The target was 3-deoxy-D-manno-octulosonate 8-phosphate phosphatase (KDO 8-P phosphatase) from [Clostridium] aminophilum, with the sequence: MMEKIELIVFDIDGVLTDGCITVDADGNELKRINLKDVDAIFELHRRGVRLAAITGEDTRIVDWFEQRFPWEYFYRGNKEKLETLKRIEKDSGVSAKNIAYIGDGKYDVEPLRYAGKGFCPANAIDSARSAADVVLQKNGGEGCIWELIDYLDKKRPCVKALSKTPRWFGVGSAFAGFLVYKVIKVLVRRYQMKRFWKRLY

The starting binder was a nanobody, numbered sequentially along its chain: QVQLQESGGGLVQAGGSLRLSCAASGNISRFWSMGWYRQAPGKEREFVAAIWRDGIIRYADSVKGRFTISRDNAKNTVYLQMNSLKPEDTAVYYCASGANKYWGQGTQVTVSS

Predicted structure:
């Protein structure tokens, strides 16, 4: 049975942005975000996925990111990302196996390995790509966050379409309505179909 | 700056009810969530409930169905209605906001058997 992702922890630059800044002659920094990624974050929130962010930056533009999204935890000016991820695990009560981390840079390598599921955008540095469980198809800042939602949908048991369910082991059930359930589920799994889920990994 | 002040704690018999309040002051209109955590003696602080300004609510499994979180935006106040209290609900209850950046000082809830 695959572990449910209950909490996702985001790096900001190179994940929600393309990893670039535009700097004018006065030193003002501009960043771009993709509205598809904004929509994806709110969709995760609507589905009940808890949200956190860890960024090494601590400038005024980070205020905007901190205030724009419904973060449960937000850490800024922070390059000790593994220790911070462990703090989020403790404070949230969500075990690392149920936490996803998405990052693209050298400070993300350790948290990518520690989280139950590590993700990186396609243009992440090689060490982050090697540390992640899933390399996304899009670059940071190009709508890659929606791929997390697509990933979650593929990882959920499709028991209803087959139909079906965890208690299903128990029984004289008979009938059969369920099996296949799918089941995946829930319980699980005994319920089955693990080879299919491995390929999605 | 943001300040959070809890109130409403106290001693109550098992099966009883309490209502906690958390009044926030300062520039809090930009914060997405307010919530409650609790810490029993000798235990880690644990999540209880949170409400986001878009109306989404989350509860810890241990309190679901017994506790109700609500928000009065005009008063910048969040409430935790605690029904069917059990001795294991005994703890100091903390209000938190600003992605857990701001915390109150806590209010004691004691549930006697």
């Amino acid at each position: 049975m695959m572990e449910k992702i209950e909490l996702i922890v985001f790096d900001i630059d190179g994940v929600l942005t393309d990893g670039c800044i535009t700097v004018d002659a006065d030193g003002n920094e501009l960043k771009r975000i993709n509205l598809k990624d904004v929509d994806a974050i709110f969709e995760l929130h609507r589905r009940g996925v808890r949200l956190a962010a860890i960024t090494g930056e601590d400038t005024r533009i980070v205020d905007w990111f901190e205030q724009r999204f419904p973060w449960e935890y937000f850490y800024r000016g922070n390059k000790e990302k593994l220790e911070t991820l462990k703090r989020i695990e403790k404070d949230s009560g969500v075990s690392a196996k149920n936490i996803a981390y998405i990052g693209d840079g050298k400070y993300d390598v350790e948290p990518l390995r520690y989280a139950g599921k590590g993700f990186c955008p396609a243009n992440a540095i090689d060490s982050a790509r090697s540390a992640a469980d899933v390399v996304l198809q899009k670059n940071g800042g190009e709508g890659c966050i929606w791929e997390l939602i697509d990933y979650l949908d593929k990882k959920r048991p499709c028991v209803k379409a087959l139909s079906k369910t965890p208690r299903w082991f128990g029984v004289g059930s008979a009938f059969a309505g369920f099996l296949v359930y799918k089941v995946i589920k829930v319980l699980v799994r005994r319920y089955q179909m693990k080879r299919f889920w491995k390929r999605l990994y | 700056q943001v300040q959070l002040q809890e109130s409403g704690g106290g001693l109550v018999q098992a099966g009883g009810s309490l209502r906690l309040s958390c009044a926030a002051s300062g520039n809090i209109s930009r914060f997405w969530s307010m919530g409650w955590y609790r810490q029993a003696p000798g235990k880690e602080r644990e999540f209880v409930a949170a409400i986001w300004r878009d109306g989404i609510i989350r509860y810890a499994d241990s309190v679901k169905g017994r506790f109700t979180i609500s928000r009065d935006n005009a008063k910048n106040t969040v409430y935790l209605q605690m029904n069917s209290l059990k001795p294991e609900d005994t703890a100091v209850y903390y209000c938190a906001s600003g992605a857990n950046k701001y915390w109150g000082q806590g209010t004691q809830v004691t549930v006697s058997s």

The site comprised the target's helical residues F42, H45, R46, E66 to R68 and K90 to S92, strand residues R50 and Y73 to Y75, and loop residues G48 and F69 to E72. Initially, the binder's CDR1 met the stretch around Q67, CDR2 faced H45 and R50, CDR3 lay against W71 and Y73, and the framework reached E72, Y73 and K90. All structures and outcomes described here were predicted by computation, and none was tested experimentally. Each round was compared with the baseline, the best design up to that point.

Following the first swaps, S to R at position 33 and D to R at position 54, the binder was predicted to bind far less tightly. Its S33 had only grazed the target's W71, while its D54 had hydrogen-bonded to the target's H45. The variant could not be placed reliably, so neither long, cationic side chain could be singled out.

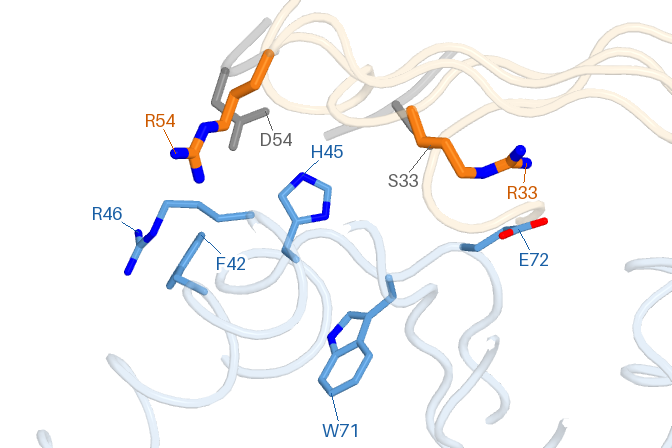
The arginine swaps at binder positions 33 and 54 near the target's H45, W71 and E72, with old side chains gray, new ones orange and target residues blue. These views use one predicted model apiece and draw its polar contacts as dashes; the text follows the consensus of the predictions, so the two can differ.

Once I to W at position 56 and R to H at position 58 were introduced in CDR2, binding was expected to increase. The binder's W56 kept the contact with the target's H45, added a hydrogen bond to its backbone and reached G48. H58 gave up arginine's hydrogen bond to the G48 backbone but still lay against the target's R50, where a mostly neutral ring plausibly relieved repulsion between like charges. This variant became the baseline.

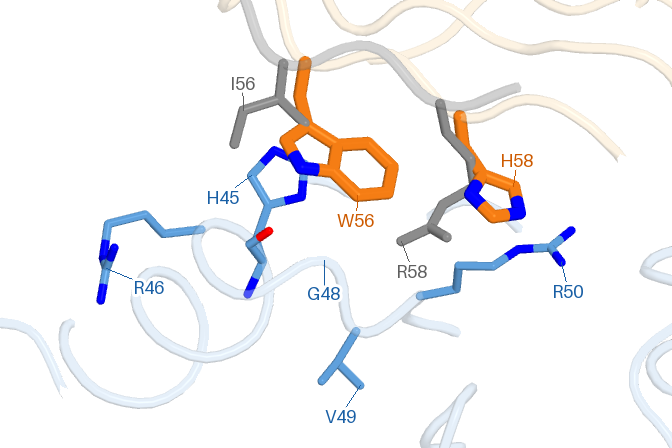
Tryptophan at binder position 56 and histidine at 58, with the target's H45, G48 and R50.

Predicted binding after S to Q at position 33 and D to I at position 54 was far worse than that of the baseline. No dependable pose emerged. Glutamine needed more room than serine at the edge of the target's W71 and E72, and isoleucine could not reproduce the side-chain hydrogen bond to H45; either might have mattered.

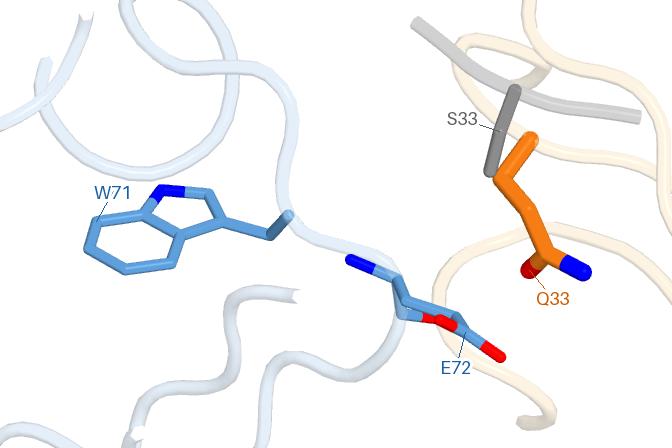
Glutamine at binder position 33, with the target's W71 and E72.

Per the model, D to F at position 54 with K to Y at position 101 probably lowered affinity greatly. Phenylalanine again removed the polar partner of the target's H45. Tyrosine eliminated a CDR3 positive charge near the target's R76, which might have seemed helpful, but the complex could not be modelled with confidence.

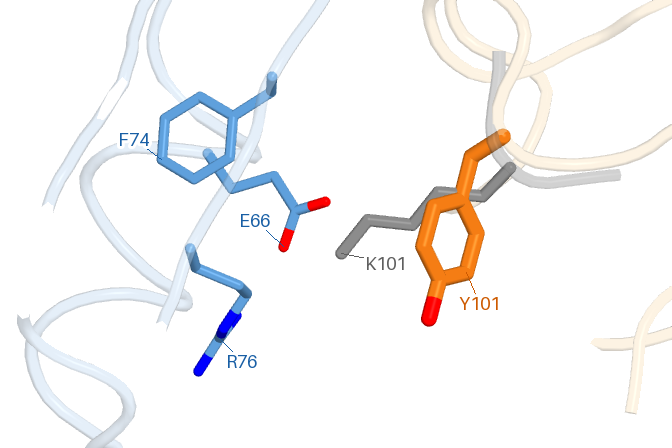
Tyrosine at binder position 101, overlaid on the earlier pose with the target's E66, F74 and R76.

With F to Y at position 31 and R to E at position 53, the binder was predicted to hold the target much more weakly, and its placement became uncertain. Its F31 had made no consistent contact, and its R53 had merely brushed the target's Q67. These sparse contacts did not explain the loss.

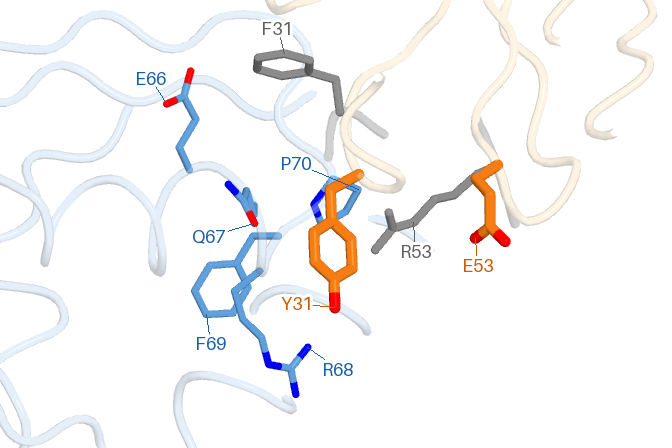
Tyrosine at binder position 31 and glutamate at 53, overlaid on the earlier pose with target residues E66 to P70.

When A to K at position 99 was combined with K to Y at position 101, binding was expected to fall sharply. The binder's A99 had nestled against the target's Y73 and F74. In a shifted pose, K99 instead formed a salt bridge with E66 and approached the like-charged R76, while Y101 found no lasting partner. The new ion pair apparently did not compensate for the other changes.

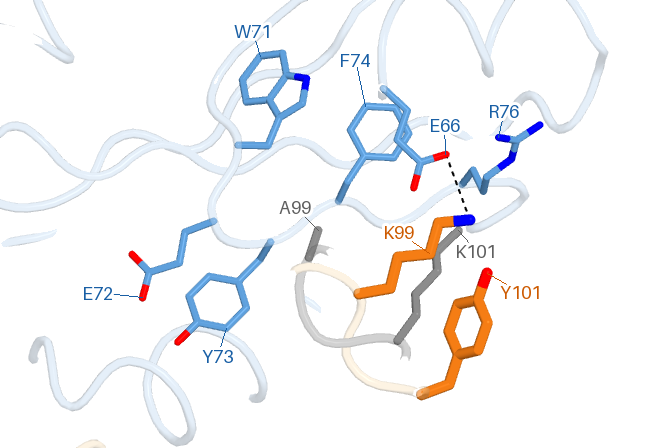
Lysine at binder position 99 and tyrosine at 101, with the target's E66, Y73, F74 and R76.

Modelled binding after F to Y at position 31 and K to Y at position 101 was far poorer, with no credible pose. Y31 added only a hydroxyl at a position without regular target contact. Y101 had now featured in three large losses, suggesting that the lysine was useful despite the target's nearby R76, although this swap was never made alone.

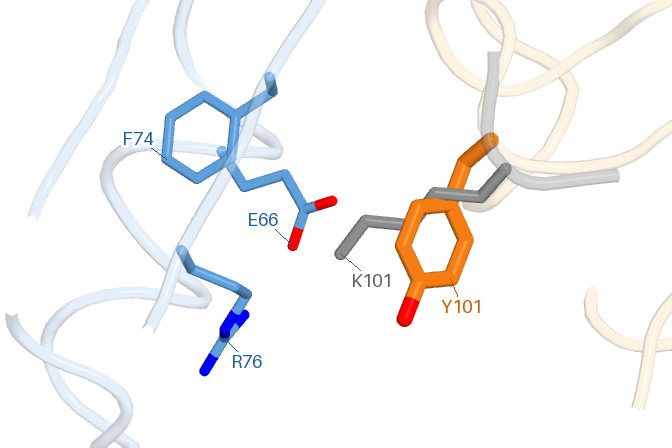
The tyrosine swap at binder position 101 on the earlier pose, beside the target's E66, F74 and R76.

According to the model, R to Y at position 30 with H to R at position 58 reduced affinity. The binder's Y30 preserved contact with the target's Q67. The restored R58 made a salt bridge with E72 but again put a positive charge beside R50. The pose moved, and the framework's Y37 lost its hydrogen bond to the target's Y73.

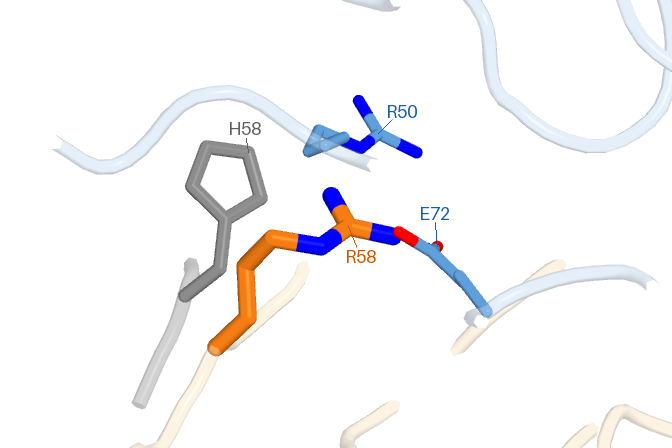
Arginine at binder position 58, with the target's R50 and E72.

Following W to M at position 32 and A to Y at position 99, the binder was predicted to bind much less tightly. Its W32 had rested among the target's F42, R68, F69 and P70 and hydrogen-bonded to the backbone of Q67 and F69. Flexible methionine lacked that broad, flat surface, and tyrosine added bulk near the target's Y73 and F74. Without a trustworthy pose, these remained possible causes only.

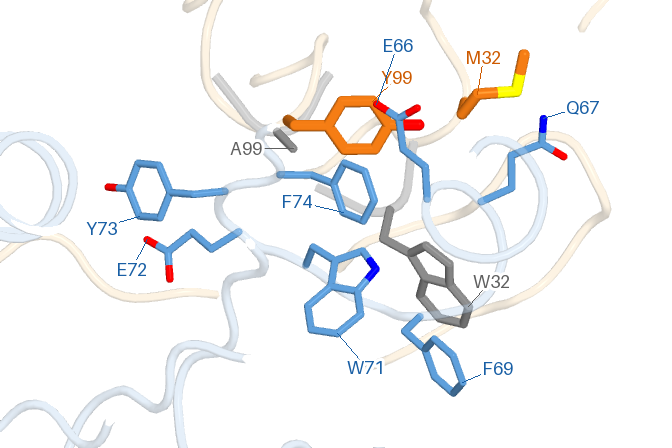
Methionine at binder position 32 and tyrosine at 99, with the target's Q67, F69, Y73 and F74.

For the variant carrying R to H at position 53 and D to R at position 54, a large decrease in binding was expected. It too could not be positioned reliably. The binder's R53 had scarcely met the target's Q67, so suspicion fell mainly on the charge reversal opposite H45, where histidine would generally suit an acidic neighbour better.

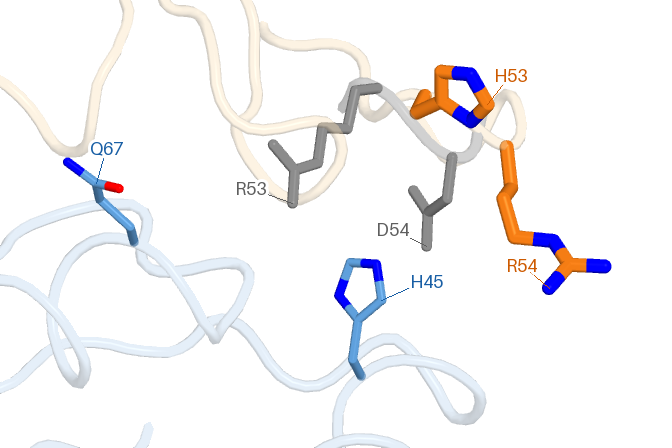
Histidine at binder position 53 and arginine at 54, with the target's H45 and Q67.

Computed binding after R to I at position 30 and F to W at position 31 was worse than that of the baseline. I30 lost touch with the target's Q67, which the binder's S29 took over in a shifted pose. W31 settled against F42, R68 and F69 and bonded to the R68 backbone, but W32 lost F42 and R68 and exchanged its Q67 backbone bond for one to E66. The new tryptophan seemed to compete with its neighbour for the same surface.

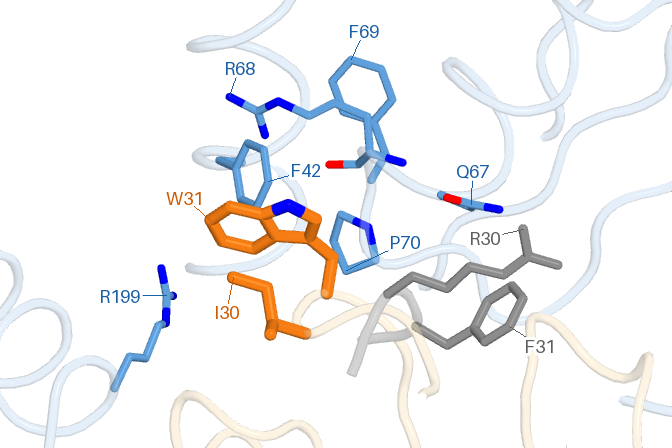
Isoleucine at binder position 30 and tryptophan at 31, with the old binder overlaid on the new pose near the target's F42, Q67, R68 and F69.

The model indicated that R to D at position 30 with H to R at position 58 probably weakened affinity. The binder's short D30 hardly reached the target's Q67. R58 again paired with E72 while lying beside R50, and the bond from the binder's Y37 to Y73 again disappeared. The recurrence implicated R58, though position 30 had changed both times.

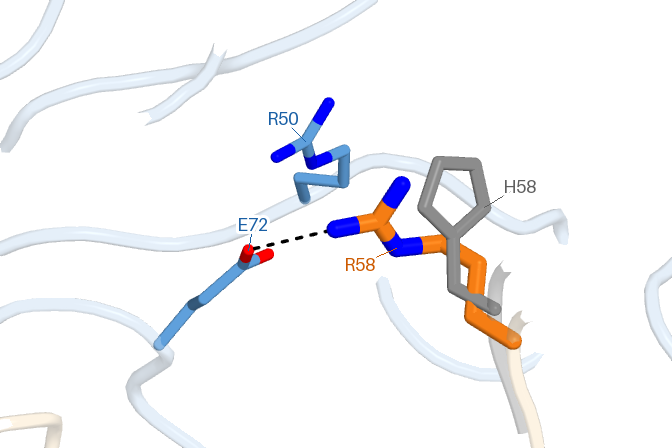
The arginine swap at binder position 58, beside the target's R50 and E72.

After W to F at position 52 and W to I at position 56, the binder was predicted to bind more tightly. F52 retained contact with the target's H45, P70 and E72, despite losing a hydrogen bond to the P70 backbone, and the restored I56 touched only H45. Meanwhile, the binder's F47 gained contact with R50 and S92, and its H58 with G48, suggesting that a slimmer CDR2 let neighbouring residues sit closer. Both swaps entered the baseline.

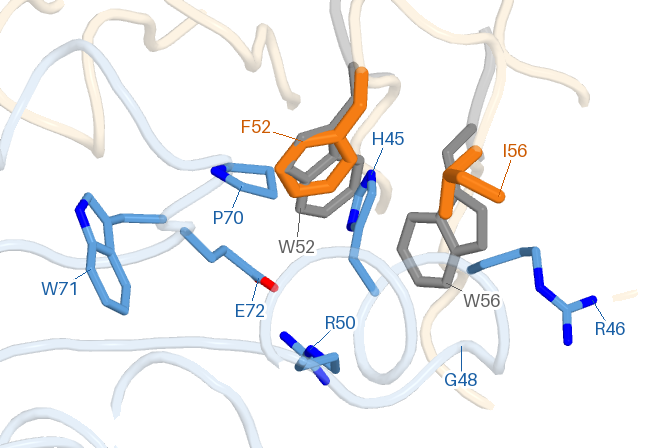
Phenylalanine at binder position 52 and isoleucine at 56, with the target's H45, G48, P70 and E72.

Once W to I at position 32 and A to Y at position 99 were made, binding was expected to drop steeply. I32 kept none of tryptophan's contacts, although the binder's F31 picked up the target's F42 and R68. Y99 lay against E66, Y73 and F74 and formed a main-chain hydrogen bond with E72, while the binder's R30 and N100 lost Q67 and Y73, respectively. The gains apparently could not replace the CDR1 anchor.

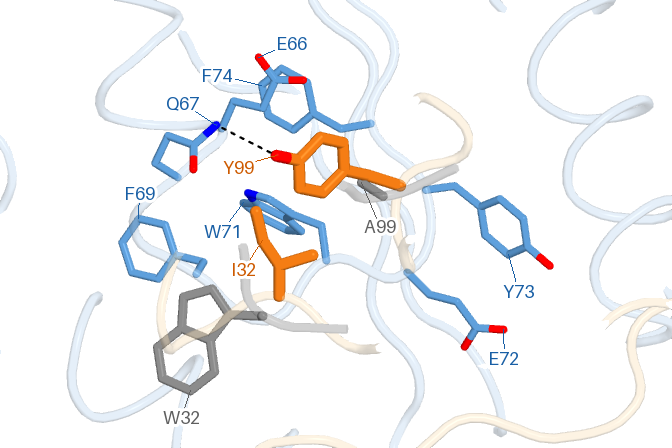
Isoleucine at binder position 32 and tyrosine at 99, with the target's Q67, F69, E72, Y73 and F74.

Predicted binding after I to L at position 56 and G to N at position 98 fell below that of the baseline. The binder's L56 kept the target's H45 and added R46, whereas N98 lost glycine's marginal contact with E66. A salt bridge between the binder's K101 and E66, present in this baseline, also vanished, perhaps because replacing a flexible glycine altered the CDR3 backbone.

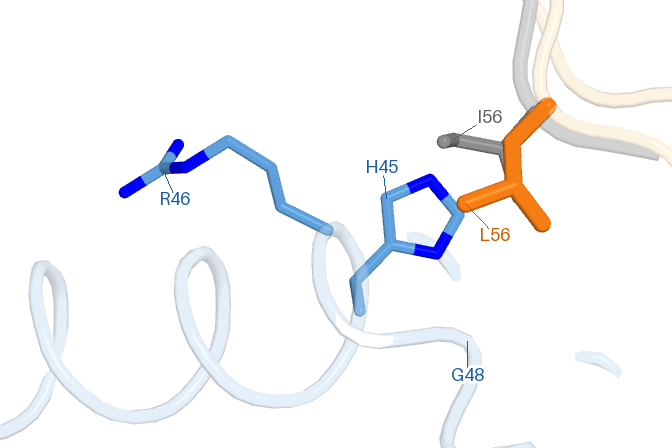
Leucine at binder position 56, with the target's H45, R46 and G48.

Per the model, D to L at position 54 with A to W at position 99 probably cut affinity severely, and no convincing pose was found. Leucine could not hydrogen-bond to the target's H45, and tryptophan may have crowded W71, Y73 and F74, which alanine had already reached.

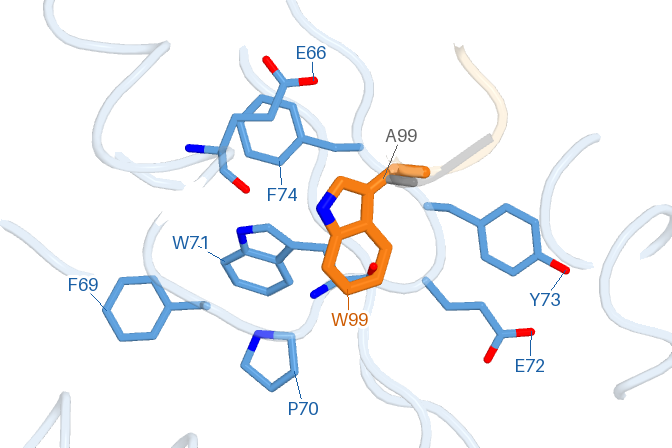
Tryptophan at binder position 99, overlaid on the earlier pose with target residues W71 to F74.

Following S to V at position 33 and A to G at position 99, tighter binding was predicted. The binder's V33 only skimmed the target's W71 and E72. G99 gave up alanine's aromatic contacts but formed a main-chain hydrogen bond with E72, as Y99 had, this time with W32 still engaged. W32 exchanged a bond to the R68 backbone for one to F69, R30 left Q67, and K101 no longer lay near R76. Glycine may have allowed a closer fit, although valine's share was unresolved. Both swaps were carried into the baseline.

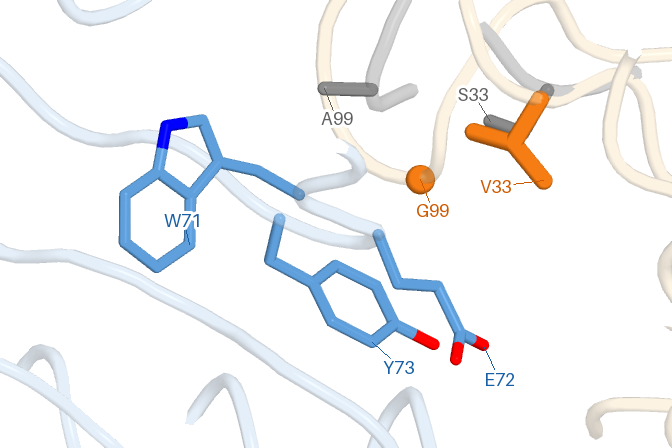
Valine at binder position 33 and glycine at 99, with the old binder overlaid on the new pose near the target's W71, E72 and Y73.

With W to F at position 32 and I to V at position 51 in place, binding was expected to decrease. The binder's F32 kept the target's F42, F69 and P70 but lost R68 and the backbone bonds to Q67 and F69. Position 51 made no persistent contact in either form, so the smaller ring, which lacks tryptophan's NH donor, was the likelier cause.

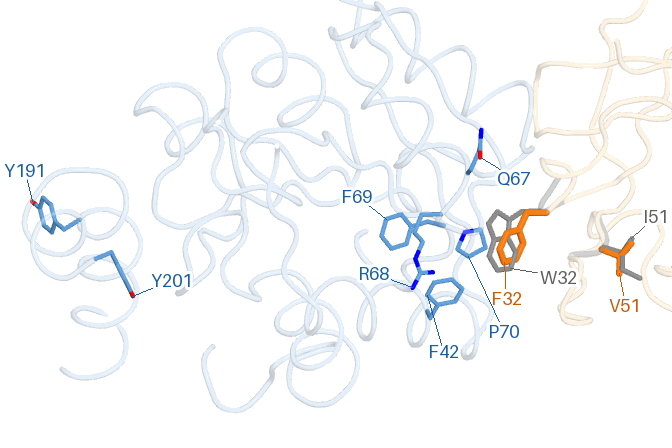
Phenylalanine at binder position 32 and valine at 51, with the target's F42 and Q67 to P70.

The best design was therefore that of the seventeenth round, which differed from the start by V33, F52, H58 and G99. It had a confidently modelled interface and far better predicted binding than the starting nanobody. Its sequence was: QVQLQESGGGLVQAGGSLRLSCAASGNISRFWVMGWYRQAPGKEREFVAAIFRDGIIHYADSVKGRFTISRDNAKNTVYLQMNSLKPEDTAVYYCASGGNKYWGQGTQVTVSS

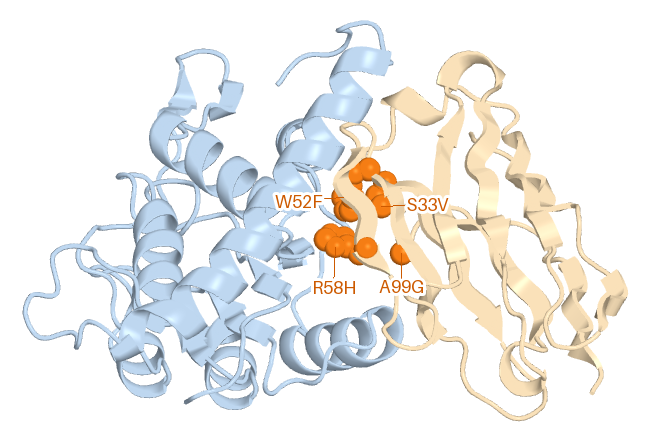
The final complex, with the target pale blue, the binder pale orange and side chains that differ from the start as orange spheres.

Overall, the predictions favored a binder anchored by tryptophan at position 32, covering the target's F42 and R68 to P70 and bonding to the adjacent backbone. In CDR2 they favored aspartate at 54 and isoleucine at 56 against H45, phenylalanine at 52 over P70, and histidine at 58 beside R50. In CDR3 they favored glycine at 99, bonded to the E72 backbone, and lysine at 101, paired with E66, while N100 met F74 and Y75. The binder's framework completed the interface, with Y37 bonded to Y73, E44 paired with K90, and F47 against R50 and S92.

The predictions disfavored replacing the binder's W32, D54, G98 or K101, enlarging position 31, placing long side chains at 33 or large ones at 99, and returning arginine to 58. Because every round combined two swaps, these preferences remained inferences, best supported where a pattern recurred with different partners.